# A minibinder for a DUF4276 family protein

The target is a DUF4276 family protein from Pseudomonadota, possibly a single domain of it. Its site combines a hydrophobic helical face, several basic side chains and a stretch near the N terminus with exposed backbone. The binder is a helical protein of 80 residues.

Target sequence: MVRLVCQELESWYIADLNALALAFPECKIDTPALRKRFAQPDSWKKPSAELERLIPAFQKRSGARLMADRLREEDSRSPSFRAFVNGVRRLAHELGYQAPA

Starting binder: MTEEELIKKAIRLIAENLIEFGLEVSDDDDEDDEEGLIAFGKDAKALPDEVIDGLKGLVKENMSGDNEDRFVSAVDKLRQ

Here is the predicted structure of the unmutated complex.
């Protein structure tokens, strides 16, 4: 069985360049070159270091809040993010929370 | 609480573990930041133990051990 593991939370950020572009609109982040570089975001060992290099304004606290509101399953290239969201969806169902539709 | 609301709260809690409990080390006295920091802690305290246990398992499955240890430590401190 293949285990989907990311090493840092920032793997989820580089997986969703649309969300990064919305959070940091002064940075030209959503480009074809970067989409190619981050095609397998969960395989990066230090995505935080690359993210901080690309976006000097990135700060852990404010960046996390900006990205938490903008990360979307349908835009993400991270298998671990999608697995996490599906896991939370299953957890919500098991605990009796109402699905929206 | 809806499924969609739980997903958003879960993502926020994961993001919080990278700030550490360092929400208490914010030297900014800005009123906007203070309100955000208070809301952050309330989500961690308000979630049921079963939700928290499930999220810990999901973090372990989807992230490295460093992030798991930080998430567990941060959430446990916020829920005291």

All structures and outcomes here are computed, and none has been measured. Each trial applies replacements to the incumbent, the best binder so far, and is judged against it.

## Helix 1, helix 3 and the loops

The binder's E61, in helix 3, only grazes target R3, L4 and V5. Is E61Q a good or bad idea for binding?

Neither, really: predicted binding holds steady. Glutamine still brushes target R3 and V5, suggesting that the charge matters little here.

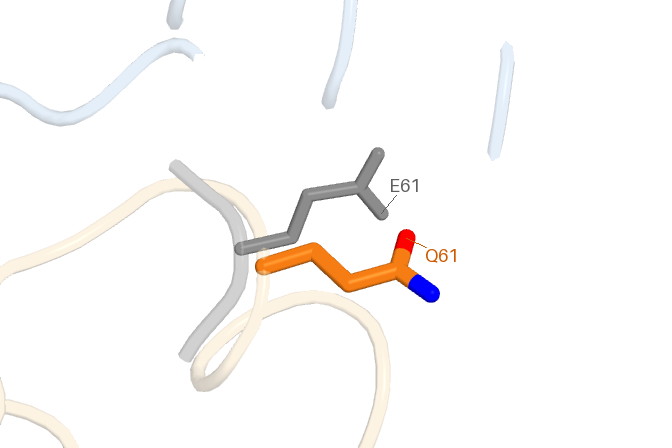
E61Q is shown with no target residue close enough to draw; close-ups color the old side chain gray, the new one orange and target residues blue. In every panel, a dashed line is a polar contact in that particular model; the text counts only contacts that most of the models share.

Binder A10 rests on target F84 and V88, binder R12 skims target A68 and D69, and binder L37 has no steady partner. Would dropping A10V, R12N and L37E from the panel mean missing a better binder?

No, predicted binding declines. The model finds no reliable pose. Valine may crowd the space alanine fills, though any of the replacements could be responsible.

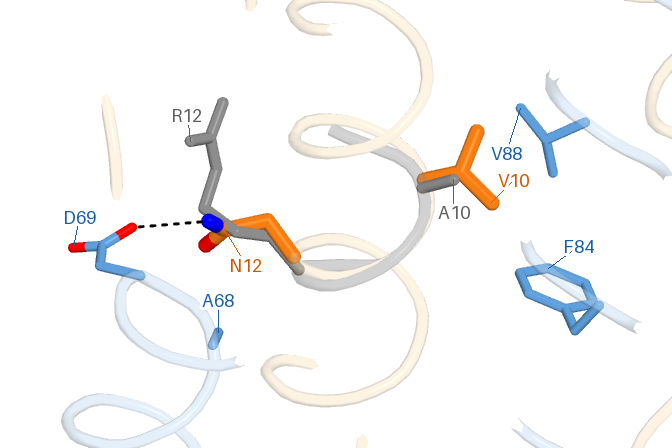
A10V and R12N are shown with target A68, D69, F84 and V88.

Binder T2 and E61 touch the target lightly, while binder I19 lies against target K60 and R61, and binder M63 against target C6, L9 and W12. Should I prioritize T2H, I19W, E61Y and M63V together?

There is no particular reason to, as predicted binding is about unchanged. Binder H2 and W19 keep the old partners, while Y61 and V63 have no steady ones. The pose shifts, and new contacts from binder L23 and E24 may offset the losses.

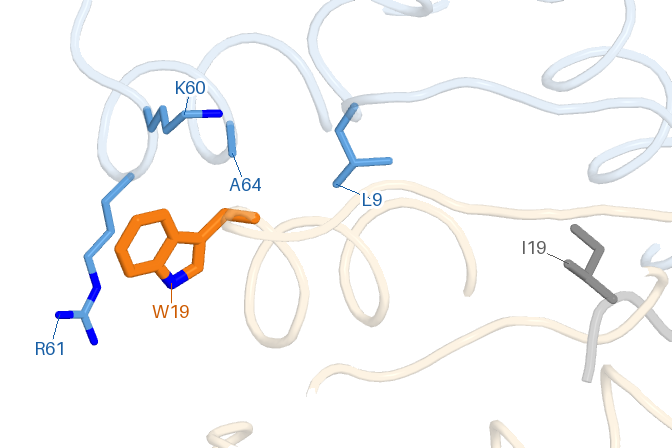
I19W is shown with target L9, K60, R61 and A64, the old binder laid onto the new pose.

Does M63V alone, shortening the binder loop residue that meets target C6, L9 and W12, improve or worsen binding?

Neither; it looks neutral in the prediction. Valine only brushes target V5, C6 and L9, so methionine's reach seems dispensable in this design.

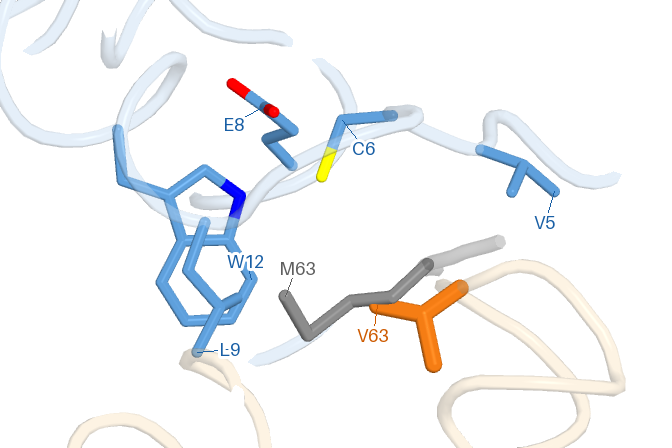
M63V is shown with target V5, C6, E8, L9 and W12.

## The hydrophobic face

Binder A10 sits on target F84 and V88, while in helix 2, L37 has no steady contact and F40 grazes target R65. Are A10V, L37Y and F40Y a good idea?

A bad idea: predicted binding drops, and no dependable pose emerges. Both sets containing A10V fare this way, which suggests a tight space without proving it.

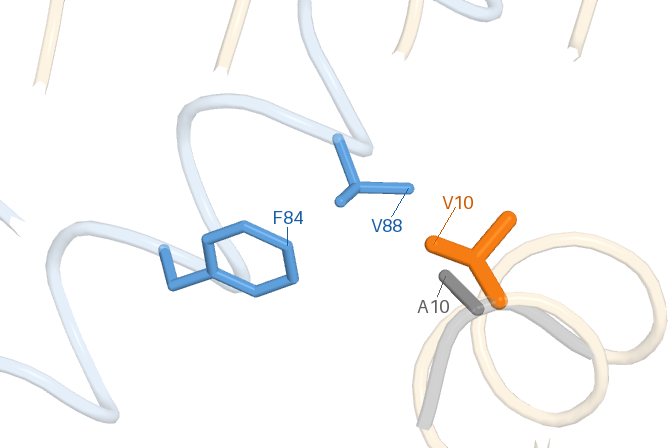
A10V is shown with target F84 and V88.

Binder V51, in helix 3, touches target L95 and Y97. If I skip V51Y, do I miss a better binder?

No, it is predicted to bind about the same. Tyrosine reaches target L91 and L95 but gives up Y97, apparently an even trade.

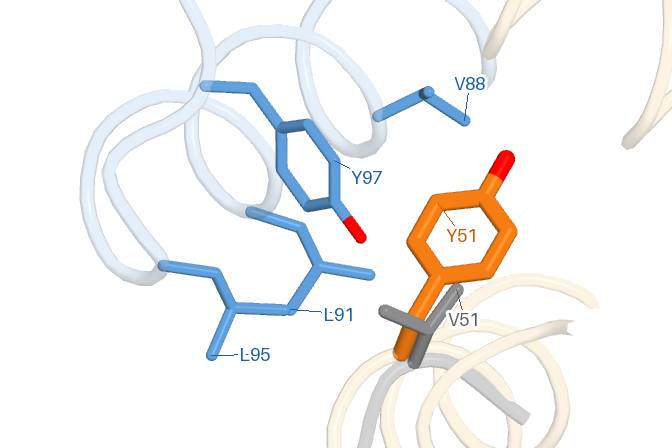
V51Y is shown with target V88, L91, L95 and Y97.

Binder A15 meets target A64, and binder L18 meets target L9. Binder L58 covers target F84, G87 and V88, while binder N62 touches target A83 and F84 and makes a backbone hydrogen bond with target C6. Do A15K, L18I, L58K and N62K deserve priority?

No, predicted binding falls sharply, and the complex cannot be placed with confidence. Burying lysines against nonpolar surface is probably costly, but no single replacement can be blamed.

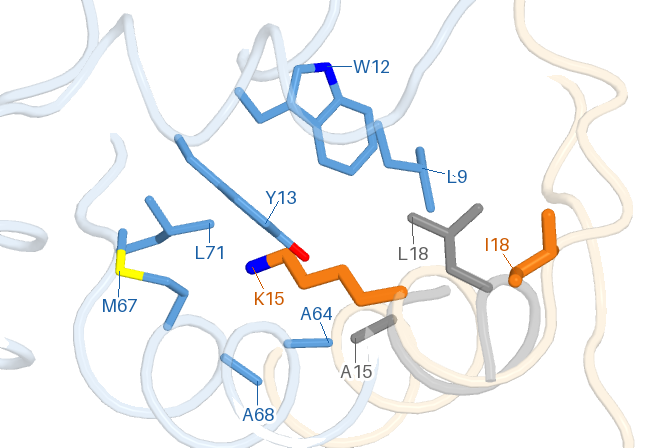
A15K and L18I are shown with target L9, W12, Y13, A64 and A68.

## Along helix 1 and around the start of helix 4

Binder K8, in helix 1, has no steady target contact. Can you tell me whether K8R improves or worsens binding?

It improves predicted binding and becomes the incumbent. Arginine hydrogen-bonds to the backbone of target A68 and L71 and leans on D69. Its broad guanidinium group probably suits these carbonyls better than lysine's amine, despite the like charge of target R72 nearby.

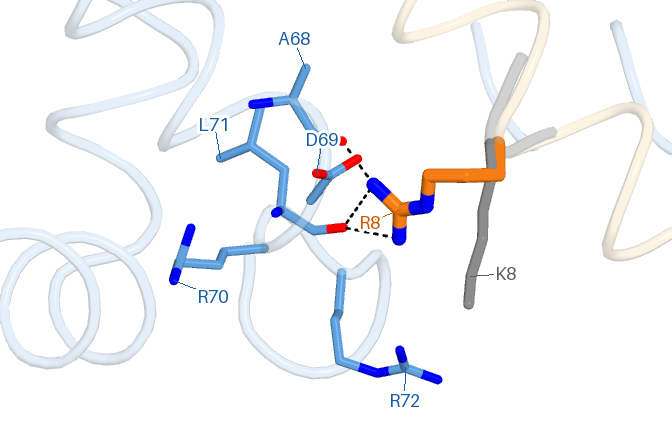
K8R is shown with target A68, D69, R70, L71 and R72.

Binder I7 contacts target V85, V88 and R89, and binder N67, in helix 4, skims target C6 and Q7. I7V with N67M: good idea or bad?

Good idea: predicted affinity rises, and both carry forward. Valine keeps the same partners, methionine spreads across target C6, Q7, E8 and L9, and binder E4 gains a salt bridge to target R89. The added contact plausibly helps, though neither replacement is tested alone.

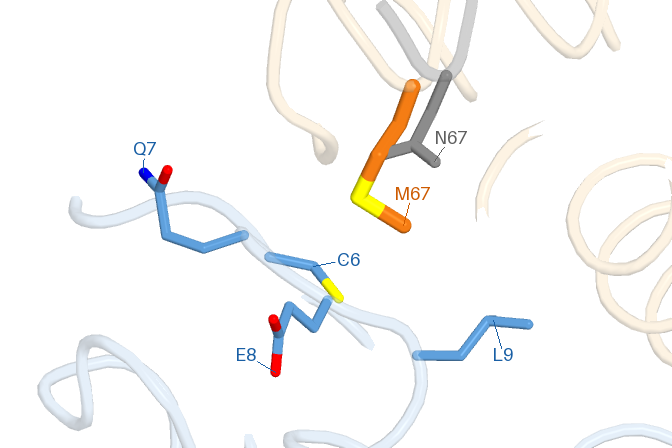
N67M is shown with target C6, Q7, E8 and L9.

Binder I14 touches target F84, binder E16 forms a salt bridge with target R65, and binder M63 meets target C6 and W12. Would leaving out I14V, E16Y and M63L cost me a better binder?

Yes, the set is predicted to bind better and becomes the incumbent. Valine touches target W12 and F84, leucine keeps W12, and tyrosine has no steady partner. A better fit around W12 may outweigh the lost salt bridge.

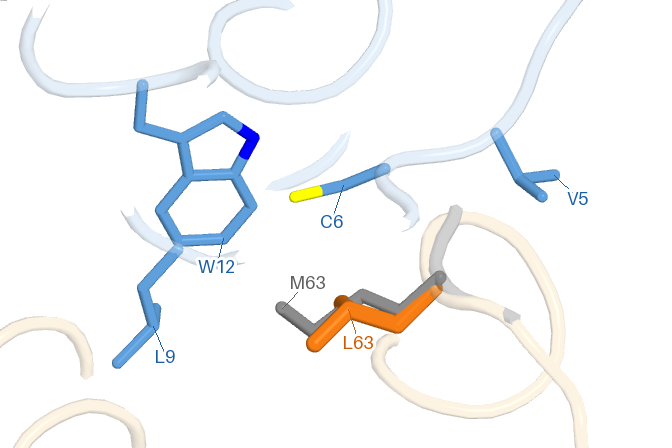
M63L is shown with target V5, C6, L9 and W12.

Binder R8 bonds to the backbone of target A68 and L71, and binder I19 lies among target L9, K60, R61 and A64. Should I prioritize R8E with I19F?

No, predicted binding falls. Glutamate cannot donate those hydrogen bonds and loses steady contact. Phenylalanine meets target E10, Y13, F58 and A64, while binder L6, V7 and A10 lose hydrophobic contacts. Either replacement may be unseating helix 1.

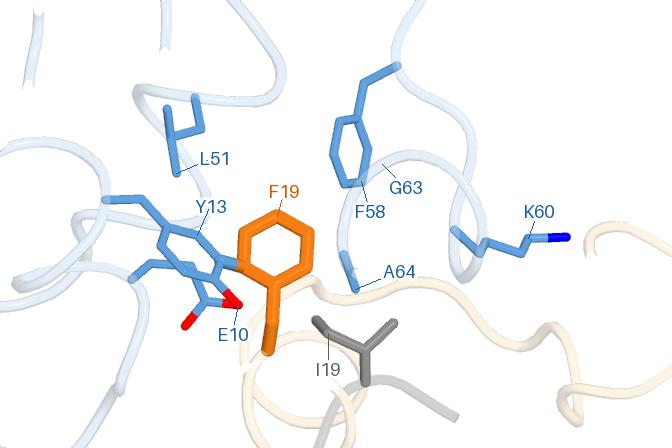
I19F is shown with target E10, Y13, F58, K60 and A64, the old binder laid onto the new pose.

Binder V14 and L63 both touch target W12, and V14 also meets target F84. Do V14I and L63K improve or worsen binding?

They greatly worsen predicted binding. Isoleucine keeps both partners, but lysine leaves target W12 and merely grazes R3 and L4. Since earlier incumbents carry isoleucine at 14, a charge at the nonpolar position 63 is the likelier cause.

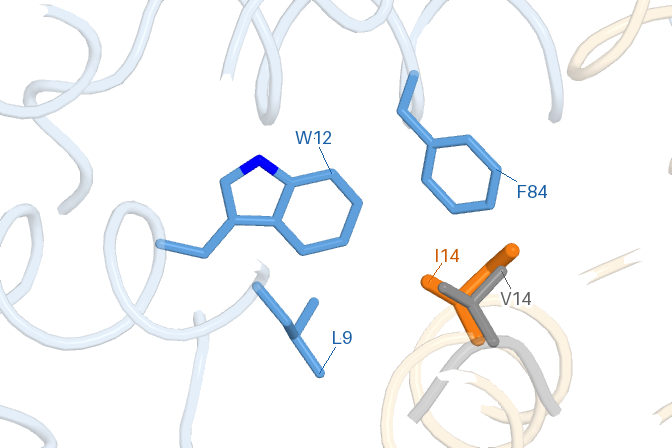
V14I is shown with target L9, W12 and F84.

## The far end of helix 1

Binder L13 has no steady contact, binder A15 skims target L9, A64 and A68, and binder L18 rests on target L9. Are L13I, A15V and L18D a good or bad idea?

Neither: modelled binding stays about level. Isoleucine remains unengaged, valine presses closer to alanine's neighbors, and aspartate still touches target L9. Gains and losses elsewhere may cancel.

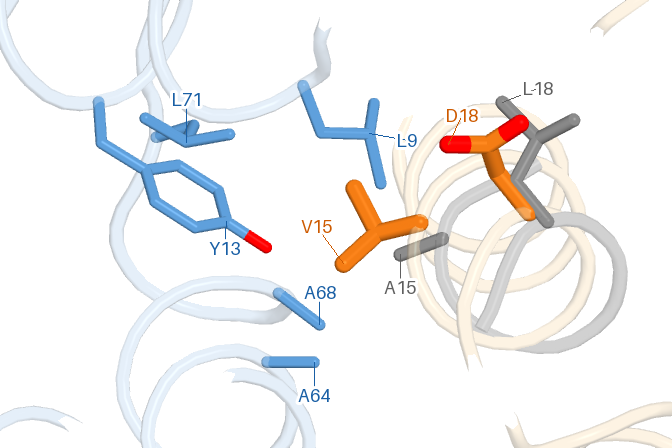
A15V and L18D are shown with target L9, Y13, A64, A68 and L71.

Binder Y16 and A39 lack steady partners, binder L18 touches target L9, and binder I19 meets target L9, K60, R61 and A64. If I drop Y16V, L18D, I19A and A39L, am I missing a better binder?

Yes, predicted binding is better, and all four join the incumbent. Aspartate forms a salt bridge with target K60, despite nearby target E10. Alanine keeps target K60 and R61, while valine and leucine brush R65. The previous trial's L18D lacks this bridge, so a smaller residue 19 may make room for it.

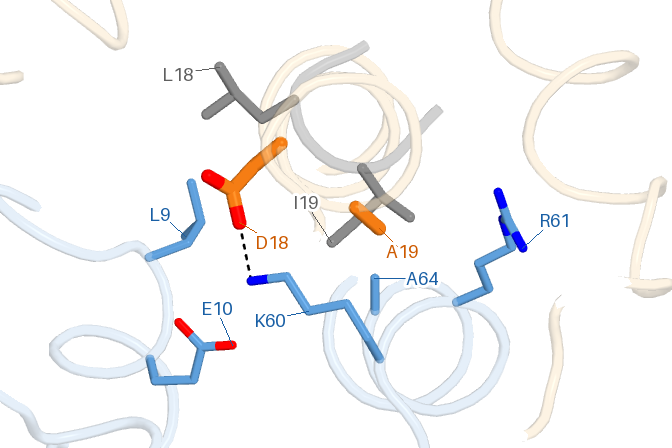
I19A and L18D are shown with target L9, E10, K60, R61 and A64.

## The binder's N terminus

Binder E3 forms a salt bridge with target R89, touches A92 and P100, and bonds to the backbone of Q98. Binder V7 meets target V88 and R89, and binder L63 meets target W12. Should E3A, V7T and L63Y be a priority?

No, predicted binding falls steeply. Alanine retains only the backbone bond, threonine shifts to target V85, and tyrosine trades target W12 for R3, C6, E8 and L9. Losing both the salt bridge and nonpolar contacts could explain it.

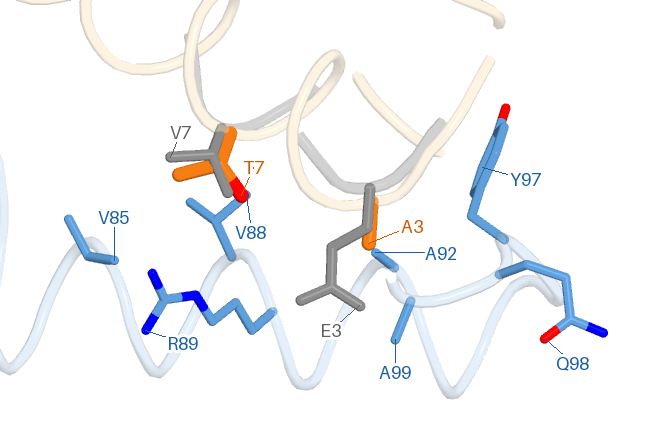
E3A and V7T are shown with target V85, V88, R89, A92, Y97 and Q98.

Binder E4 pairs with target R89 and touches P100. Binder V7 meets target V88 and R89, binder V14 target W12 and F84, and binder V51 target Y97. Do E4F, V7E, V14W and V51D help or hurt?

They hurt predicted binding badly, leaving no trustworthy pose. The set removes a salt bridge, puts acids against nonpolar surface and adds bulk in the core, any of which might contribute.

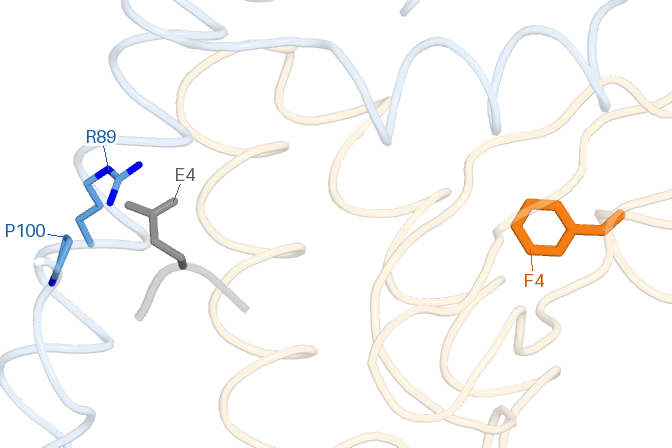
E4F is shown with target R89 and P100, the variant laid onto the earlier design's pose.

Binder E3 engages target R89, A92, Q98 and P100. Binder A19 touches target K60 and R61, binder D27 has no steady partner, and binder E35 lies against target R65. Are E3N, A19T, D27E and E35V a good idea?

A bad one: predicted binding drops a long way. Asparagine keeps only target A92, threonine retains alanine's partners, and binder E27 and V35 have no steady contact. Both sets that remove E3 fare poorly, pointing to its salt bridge without isolating it.

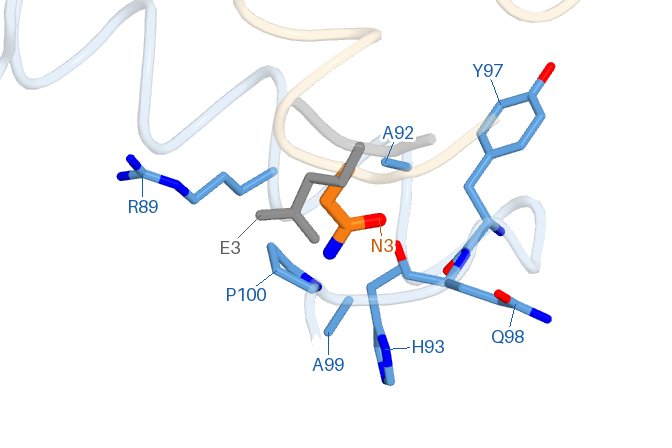
E3N is shown with target R89, A92, Y97, Q98 and P100.

## The whole interface

The best design overall is predicted to bind far better than the start, with a confidently modelled interface. It carries I7V, K8R, I14V, E16V, L18D, I19A, A39L, M63L and N67M.

Final binder: MTEEELVRKAIRLVAVNDAEFGLEVSDDDDEDDEEGLILFGKDAKALPDEVIDGLKGLVKENLSGDMEDRFVSAVDKLRQ

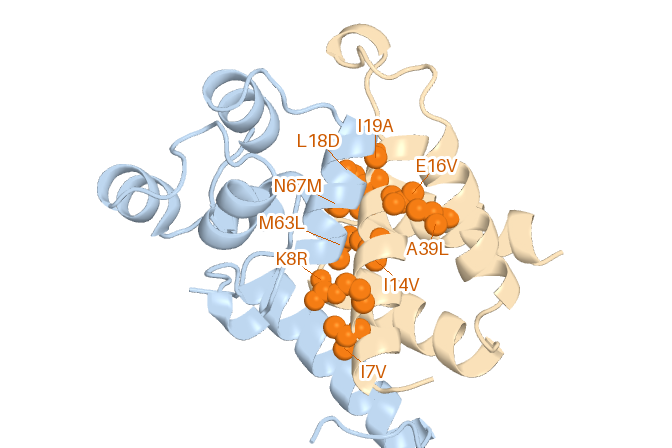
The final complex shows the target in pale blue and the binder in pale orange, with side chains that differ from the start as orange spheres.

What does this target want from a binder?

The predictions favor nonpolar binder residues at 6, 7, 10, 11, 14 and 58, covering the target face around F84 and V88, with 10 and 14 probably best kept compact. Near the target's N terminus, they favor leucine at binder position 63, methionine at 67 and backbone hydrogen bonds from binder 62 and 64 to target C6.

Around this core, they favor arginine at binder position 8, the only gain traced to a single replacement. Acids at binder 3 and 4 suit target R89, and aspartate at 18, beside a small residue 19, suits target K60.

The predictions discourage charges at binder 7, 51, 58 and 63, extra bulk at 10 and 14, and the loss of E3 or R8, although each of these warnings rests on replacements made in combination.